The target was a serine aminopeptidase S33 domain-containing protein from Pentapetalae, possibly a single domain of it: NQLQKITVLNDRSEKLVGLLHDTGSKDVVIVCHGFAGGKEHKLVVDLCVALEREGISAYRFDFSGNGYVVIDNLVRESDGTWAYGNYMKEAEDICAVVKHLNGANRTVSAIVGHSKGGNVVLLYASKYHDIHTVVNLSGRYDLKA

The starting design was a 63-residue minibinder: MEEYESKLDDGGVIFIQRDKGIIYINADSNSKEELIKLIRELLKGKEKIPNVPAESIKKLFLK

The two are predicted to dock like this:
């Protein structure tokens, strides 16, 4: 297994920086962070590691506009200006990532979104119809119910 | 006829449904380990998924 850093351009030419937990599988699951999160958020990393342990490649990335907000000292590297409440922008980011992975001869078999990211993946599914397993993961990871 | 499938463990909830050819999984973060196992089984094609309109239960799991 290897961890690969990948940069993908969205349709606005903004860099989307991500990390592929590569098991060699054709199937890839994309894991999308929530508000004030990022590709290094503990829940996102834990999900990707768990998928990797099951032999499933997992991709985590920073949505556009998440290169400048520092919460919990997480490293966020993607380009663009953060815009509150514009979930369609983030859905377009997922589209760019899906196209990239498909072009690398992988199949995006599922998309998983946490919190705000859950709303984004549901919006993605409603518009693009090309990924047939969509996961809305709610709740705060590191706090009691 | 519609079937619902709901899995519950201590402190976690998973609900799974099929609507218009898409499988929706609604889960809380306490269920992440069970979620990963479920994804693995779905990729193997082994889970039975009820056909339920997504809007009928979306409000239970969306914010």
């Amino acid at each position: 297994n290897q961890l690969q850093k990948i940069t993908v351009l969205n349709d606005r030419s903004e860099k989307l920086v991500g990390l592929l937990h590569d098991t060699g599988s054709k199937d890839v699951v994309i894991v999308c962070h929530g508000f004030a999160g990022g590709k290094e958020h503990k829940l996102v990393v834990d999900l990707c590691v768990a998928l990797e342990r099951e032999g499933i490649s997992a991709y985590r990335f920073d949505f556009s506009g998440n290169g400048y907000v520092v919460i919990d000292n997480l490293v966020r590297e993607s380009d663009g200006t953060w815009a509150y409440g514009n979930y369609m922008k983030e859905a377009e980011d997922i589209c760019a990532v899906v196209k990239h992975l498909n072009g690398a001869n992988r199949t995006v078999s599922a998309i998983v979104g946490h919190s705000k990211g859950g709303n984004v993946v549901l919006l993605y599914a409603s518009k693009y119809h090309d990924i047939h397993t969509v996961v809305n993961l709610s709740g705060r990871y590191d706090l009691k119910a | 006829m519609e079937e619902y499938e709901s899995k519950l463990d201590d402190g976690g909830v998973i609900f799974i449904q099929r609507d218009k050819g898409i499988i929706y999984i609604n889960a809380d973060s306490n269920s992440k380990e069970e979620l990963i196992k479920l994804i693995r089984e779905l990729l193997k094609g082994k889970e039975k998924i009820p056909n339920v309109p997504a809007e009928s239960i979306k409000k239970l799991f969306l914010k």

The site combined an exposed strand edge, target residues 132 to 138, with a largely hydrophobic patch including target L43, L47, L51 and I56. The binder's third strand paired with that edge through backbone hydrogen bonds, while its first helix covered the patch. All structures and binding effects here were model predictions, and experiments might show otherwise. Substitutions always refer to the binder, and the parent means the best design so far.

Trial 1 made I22D, D28Q, I39Y and K63E, and predicted affinity decreased sharply. No reliable pose emerged. Binder I22 had rested on target H132, and I39 had grazed target V29, L51 and V135. Charge at the first position or bulk at the second may have been unwelcome.

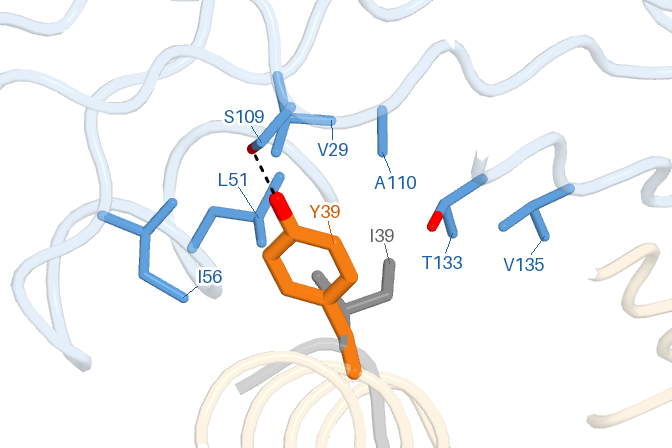
I39Y near target V29, L51 and V135, with the old side chain gray, the new one orange and target residues blue. Throughout, dashed lines are the polar contacts of just the one model drawn; the text goes by what most predictions agree on, which may be fewer bonds.

Trial 2, with I23Q, Y24F, N26Q and F61Y, was predicted to impair binding severely, leaving the placement uncertain. Three substitutions fell in the pairing strand, where binder Y24 had lain against target L122 and N26 had hydrogen-bonded to target N136. Their separate effects could not be distinguished.

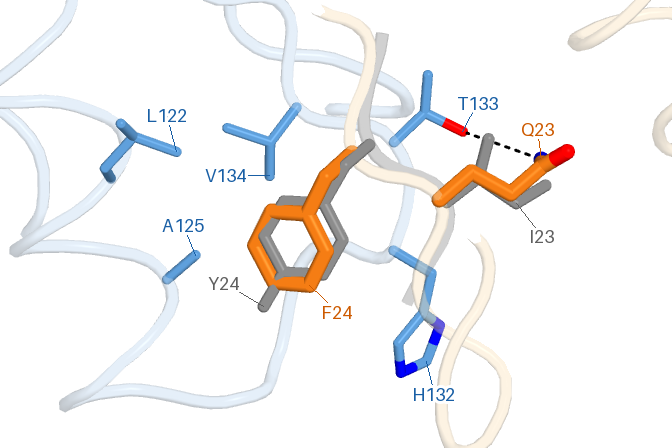
I23Q and Y24F beside target L122, H132 and V134.

In trial 3, I23A, S29N, K32D and L43I were expected to reduce affinity greatly. The complex could not be modelled with confidence. Binder L43 had touched target D27, I56 and S109. Alanine favors strands less than isoleucine, so position 23 was one possible weakness.

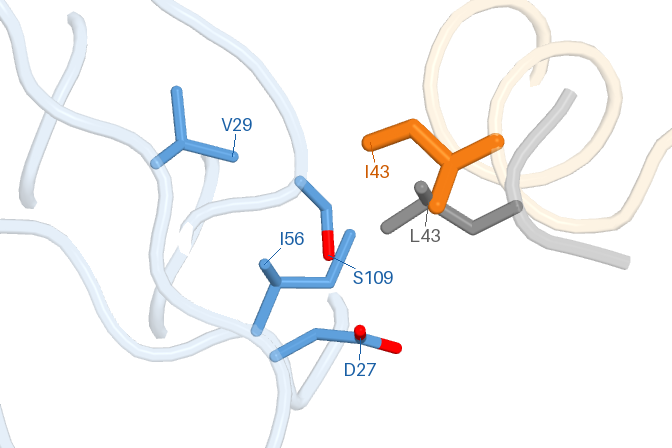
L43I, laid onto the parent's pose, near target D27, V29 and I56.

Predicted affinity decreased in trial 4, which combined I23W, D28M, E33Y and F61N. Tryptophan kept the backbone bonds to target H132 and V134, but the binder's helix lost packing from I36 to target A50 and from R40 to target E54. A new contact between binder N30 and target D142 apparently did not compensate.

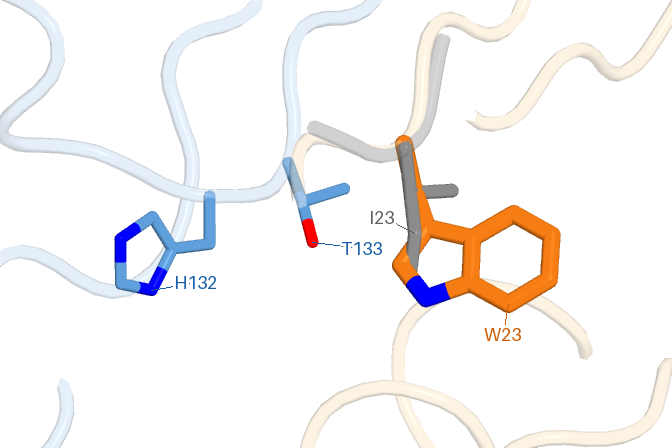
I23W beside target H132 and T133.

Trial 5 brought A27L, D28F, K32D and I39V, and was predicted to improve binding. Leucine preserved the strand pairing and added packing on target L137, while phenylalanine settled against target S138. In a shifted pose, the smaller V39 reached target L47 and L137, and binder I36 traded target A50 and L51 for L43 and D46. Closer hydrophobic packing plausibly explained the gain, and this design became the parent.

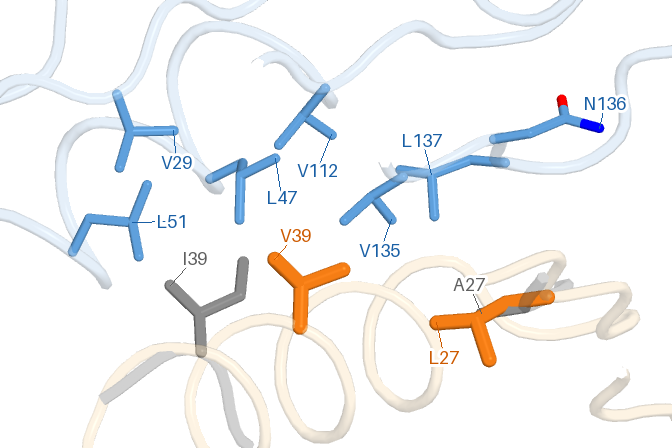
A27L and I39V among target L47, V135 and L137.

Trial 6 introduced Q17D, I23L, F28I and I36V, with a large decrease in predicted affinity. The shorter V36 no longer reached target L43, and I28 only brushed target S138. Strand pairing survived, so thinner side-chain packing may have been responsible.

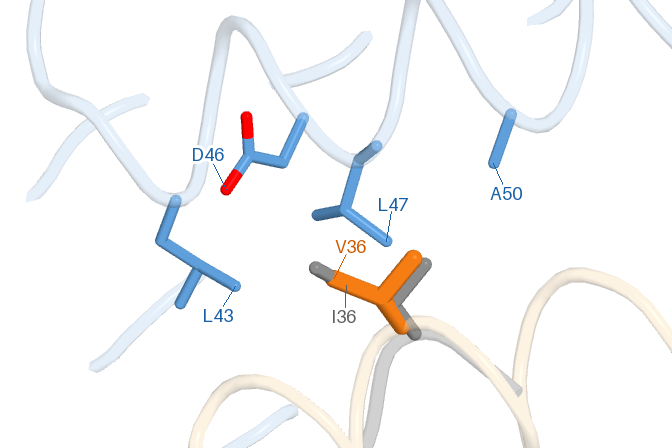
I36V facing target L43, D46 and L47.

With G21L, I22Y, I23T and I36M, trial 7 left predicted affinity essentially unchanged. Tyrosine hydrogen-bonded to target H129 and the backbone of A125, and methionine kept isoleucine's partners. However, the pose moved and binder V39 lost target L47, so gains and losses perhaps cancelled. The parent was retained.

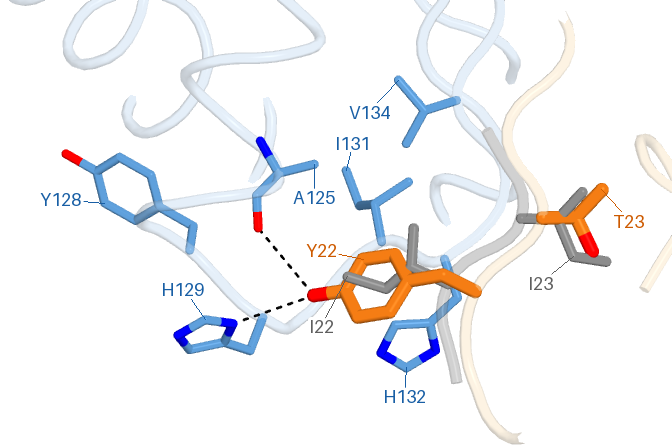
I22Y and I23T near target A125, H129 and H132.

Y24S, L27E, D32G and L43M, in trial 8, were expected to reduce affinity markedly. No dependable pose was found. Serine removed the ring that had covered target L122 and A125, and glutamate put a charge where leucine had met target L137. Both seemed poor matches for nonpolar surfaces.

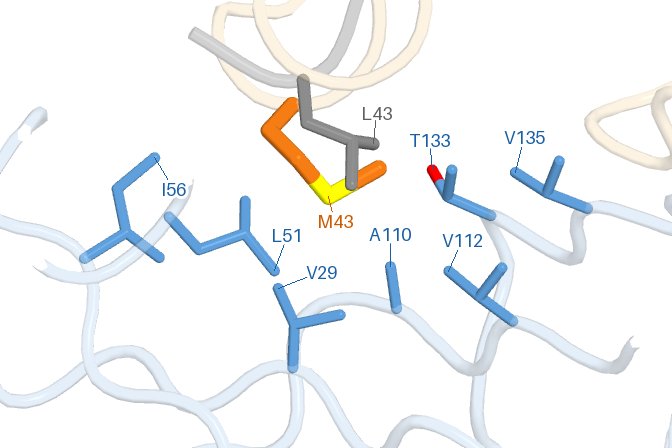
L43M near target V29, L51 and A110.

Trial 9 combined I25L, D32F, I36R and R40Y, and predicted affinity fell steeply. R36 formed a salt bridge with target D46, but also approached the like-charged target K42 and gave up L47. Y40 replaced the salt bridge to target E54 with packing on A50. As the pose shifted, binder L43 left target V29 and A110, suggesting that the new contacts came at the expense of hydrophobic ones.

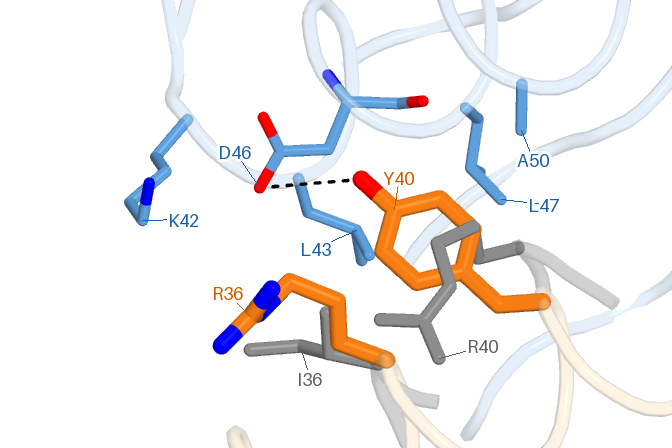
I36R and R40Y near target K42, D46 and A50, with the parent laid onto the new pose.

In trial 10, I23V, V39M, R40Y and L43M were predicted to leave binding about the same, and the parent stayed. M39 lay against target L47 and V135, and M43 moved to target A50 and L51. The flexible methionines apparently found alternative packing. Position 40 again lost its salt bridge, which therefore seemed dispensable in this combination.

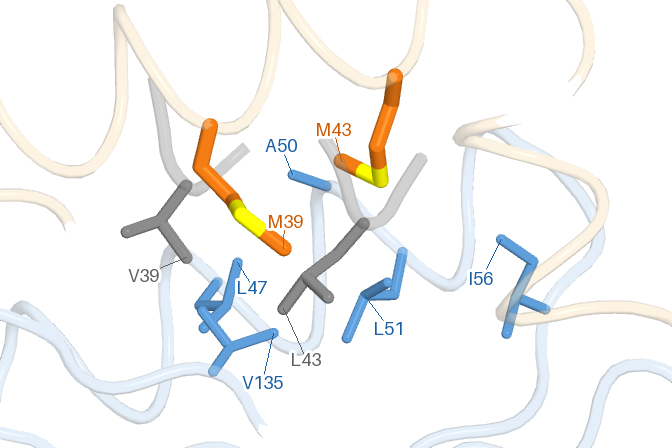
L43M and V39M near target L47, L51 and V135, with the parent laid onto the new pose.

Trial 11 made Y24F, D32K, V39M and L43V, which were predicted to impair binding strongly. F24 lost target L122, and K32 paired with target D46 but sat near K42. The binder shifted, pulling its I36 off target L43, D46 and L47. Since V39M had just been tolerated, the other substitutions or their combination were likelier causes.

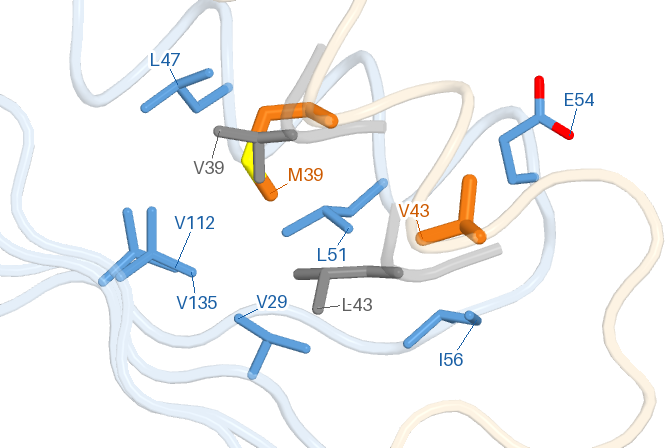
L43V and V39M near target L47, L51 and I56.

Predicted affinity dropped heavily with I25F, L27P, F28L and S29K in trial 12. The model could not settle on a pose. Binder residues 25 and 27 had paired with target V134, N136 and S138. Proline lacks a backbone amide hydrogen and fits strands poorly, so it probably disrupted that pairing.

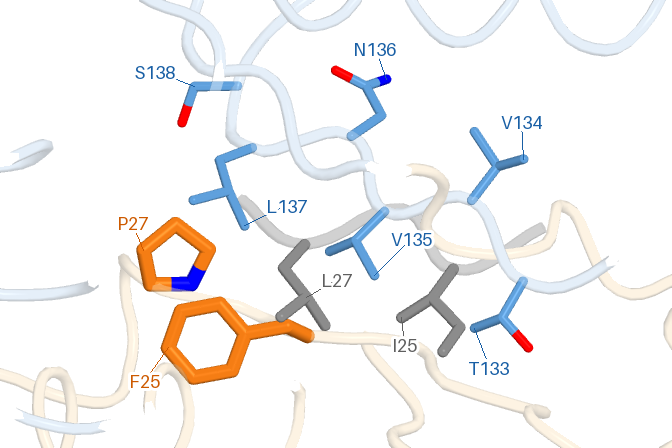
I25F and L27P, laid onto the parent's pose, along target V134 to S138.

Trial 13, carrying L27F, F28L, V39L and L43F, was expected to reduce affinity substantially. F27 kept leucine's contacts, and F43 added target L51 and I56. Yet L39 scarcely reached target L47, and binder D32 and I36 both lost target L43. The extra bulk may have levered the helix away.

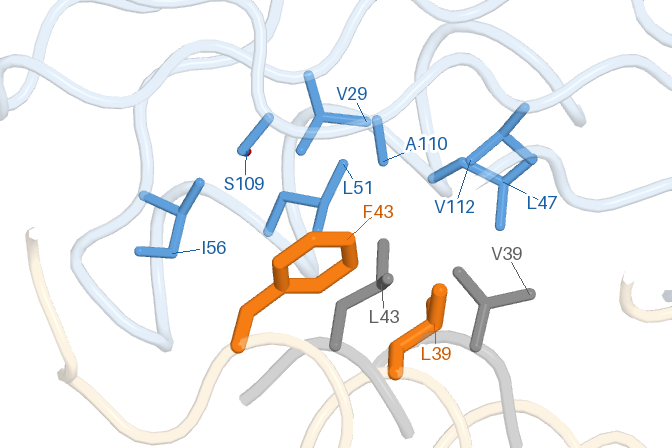
L43F and V39L near target V29, L47, L51 and I56.

D32Q, I36A, R40Q and L43Y made up trial 14, and were predicted to impair binding badly. No trustworthy pose resulted. All lay on the helix's binding face, where alanine likely covered too little of target L43 and L47, and tyrosine may have crowded target V29 and A110.

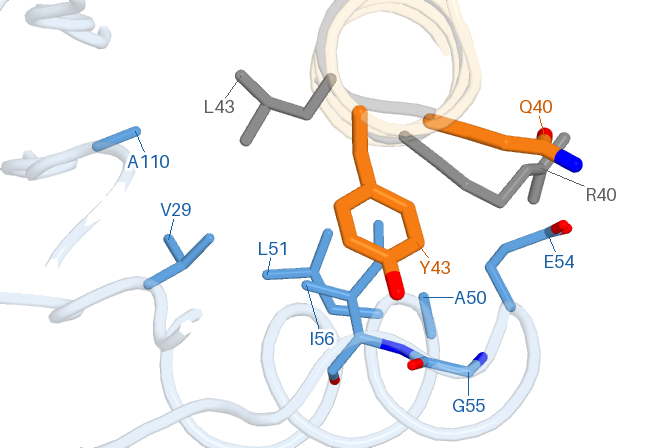
L43Y and R40Q, laid onto the parent's pose, near target V29, E54 and A110.

Trial 15 made F15L, Q17I, L42I and L43I, and predicted affinity increased. Binder I43 nestled against target V29, L51 and I56, while I42 grazed target T133 and V135. Binder V39 gained target V112, and binder K46 formed a salt bridge with target D27. Positions 15 and 17 made no lasting target contact, so any contribution was presumably indirect. L43I had also appeared in trial 3, so its value, if any, depended on context. This design became the parent.

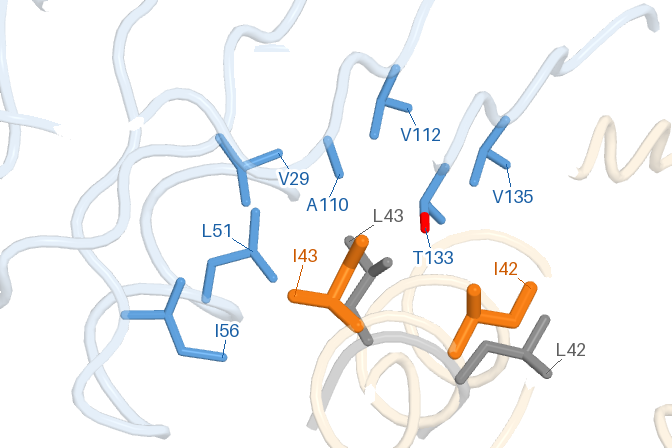
L43I and L42I near target V29, L51, I56 and V135.

Trial 16, with D10F, Y24F, F28V and V39I, was expected to reduce affinity drastically, and gave no convincing pose. Binder V39 had fitted among target L47, V112 and L137, perhaps with little room to spare. The binder also lost the F28 ring and the Y24 hydroxyl, so the cause remained unresolved.

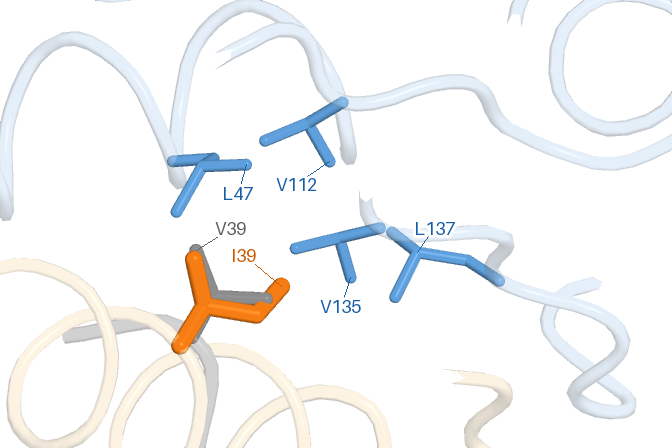
V39I among target L47, V112 and L137.

In trial 17, L27I, L35I, V39K and E47K produced a large decrease in predicted affinity. The binder's position was again uncertain. E47K might have relieved repulsion from target D27, but V39K placed a charge among hydrophobic target residues, probably a much greater cost.

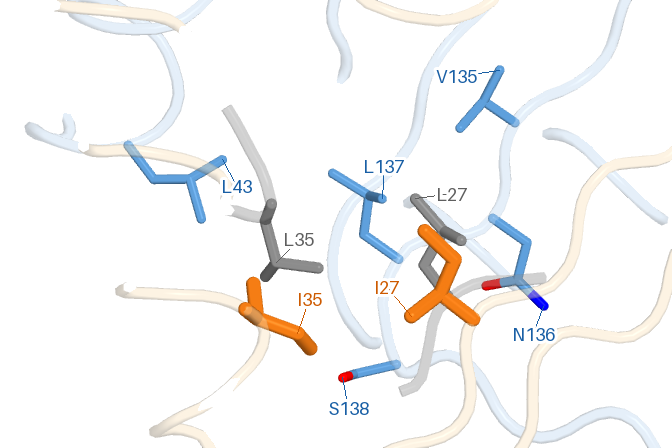
L27I and L35I near target L43, V135 and L137.

Trial 18 combined I23Y, N26L, K46P and E47Y, and was predicted to impair binding. L26 exchanged the hydrogen bond to target N136 for packing there and on L122. Y47 removed the like-charge pairing with target D27, but P46 lost the salt bridge to it, and binder K44 lost its packing on target E54. Proline may have distorted the end of the helix.

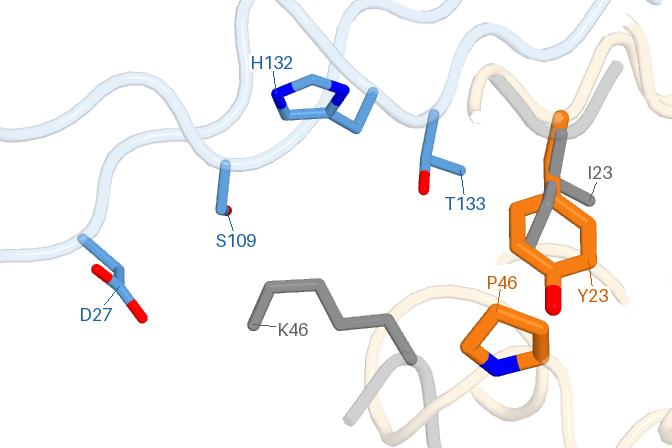
I23Y and K46P near target D27, S109 and H132.

The best design came from trial 15 and carried F15L, Q17I, A27L, D28F, K32D, I39V, L42I and L43I. It had a confidently modelled interface and was predicted to bind far better than the start: MEEYESKLDDGGVILIIRDKGIIYINLFSNSDEELIKLVREIIKGKEKIPNVPAESIKKLFLK

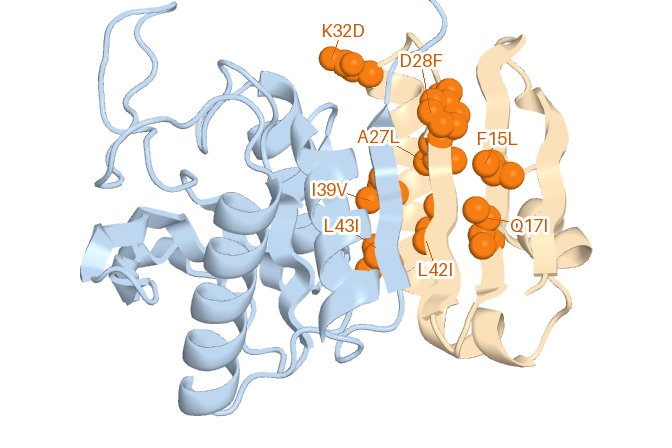
The final complex, with the target pale blue, the binder pale orange and side chains that differ from the start as orange spheres.

What did this target want? Substitutions always came in groups, so individual preferences remained inferences. The predictions favored an intact binder strand, with positions 23, 25 and 27 bonded to the backbone of target H132 to S138. Position 23 accepted isoleucine, valine or threonine. Leucine suited position 27, against target L137, and phenylalanine suited 28, against S138. Tyrosine at 24 covered target L122 and A125, and every variant replacing it fared much worse.

On the binder's helix, the predictions favored moderately sized hydrophobic side chains: isoleucine at 36 for target L43 and L47, valine at 39 for L47, V112 and L137, and isoleucine at 43 for V29, L51 and I56. Methionine was tolerated at each in some combinations. Binder R40, K44 and K46 supplied peripheral salt bridges to target E54 and D27, though new salt bridges did not rescue designs that lost packing. The predictions argued against charges at 27, 36 or 39, aromatic bulk at 39 or 43, shorter side chains at 36, and proline in the strand or at 46.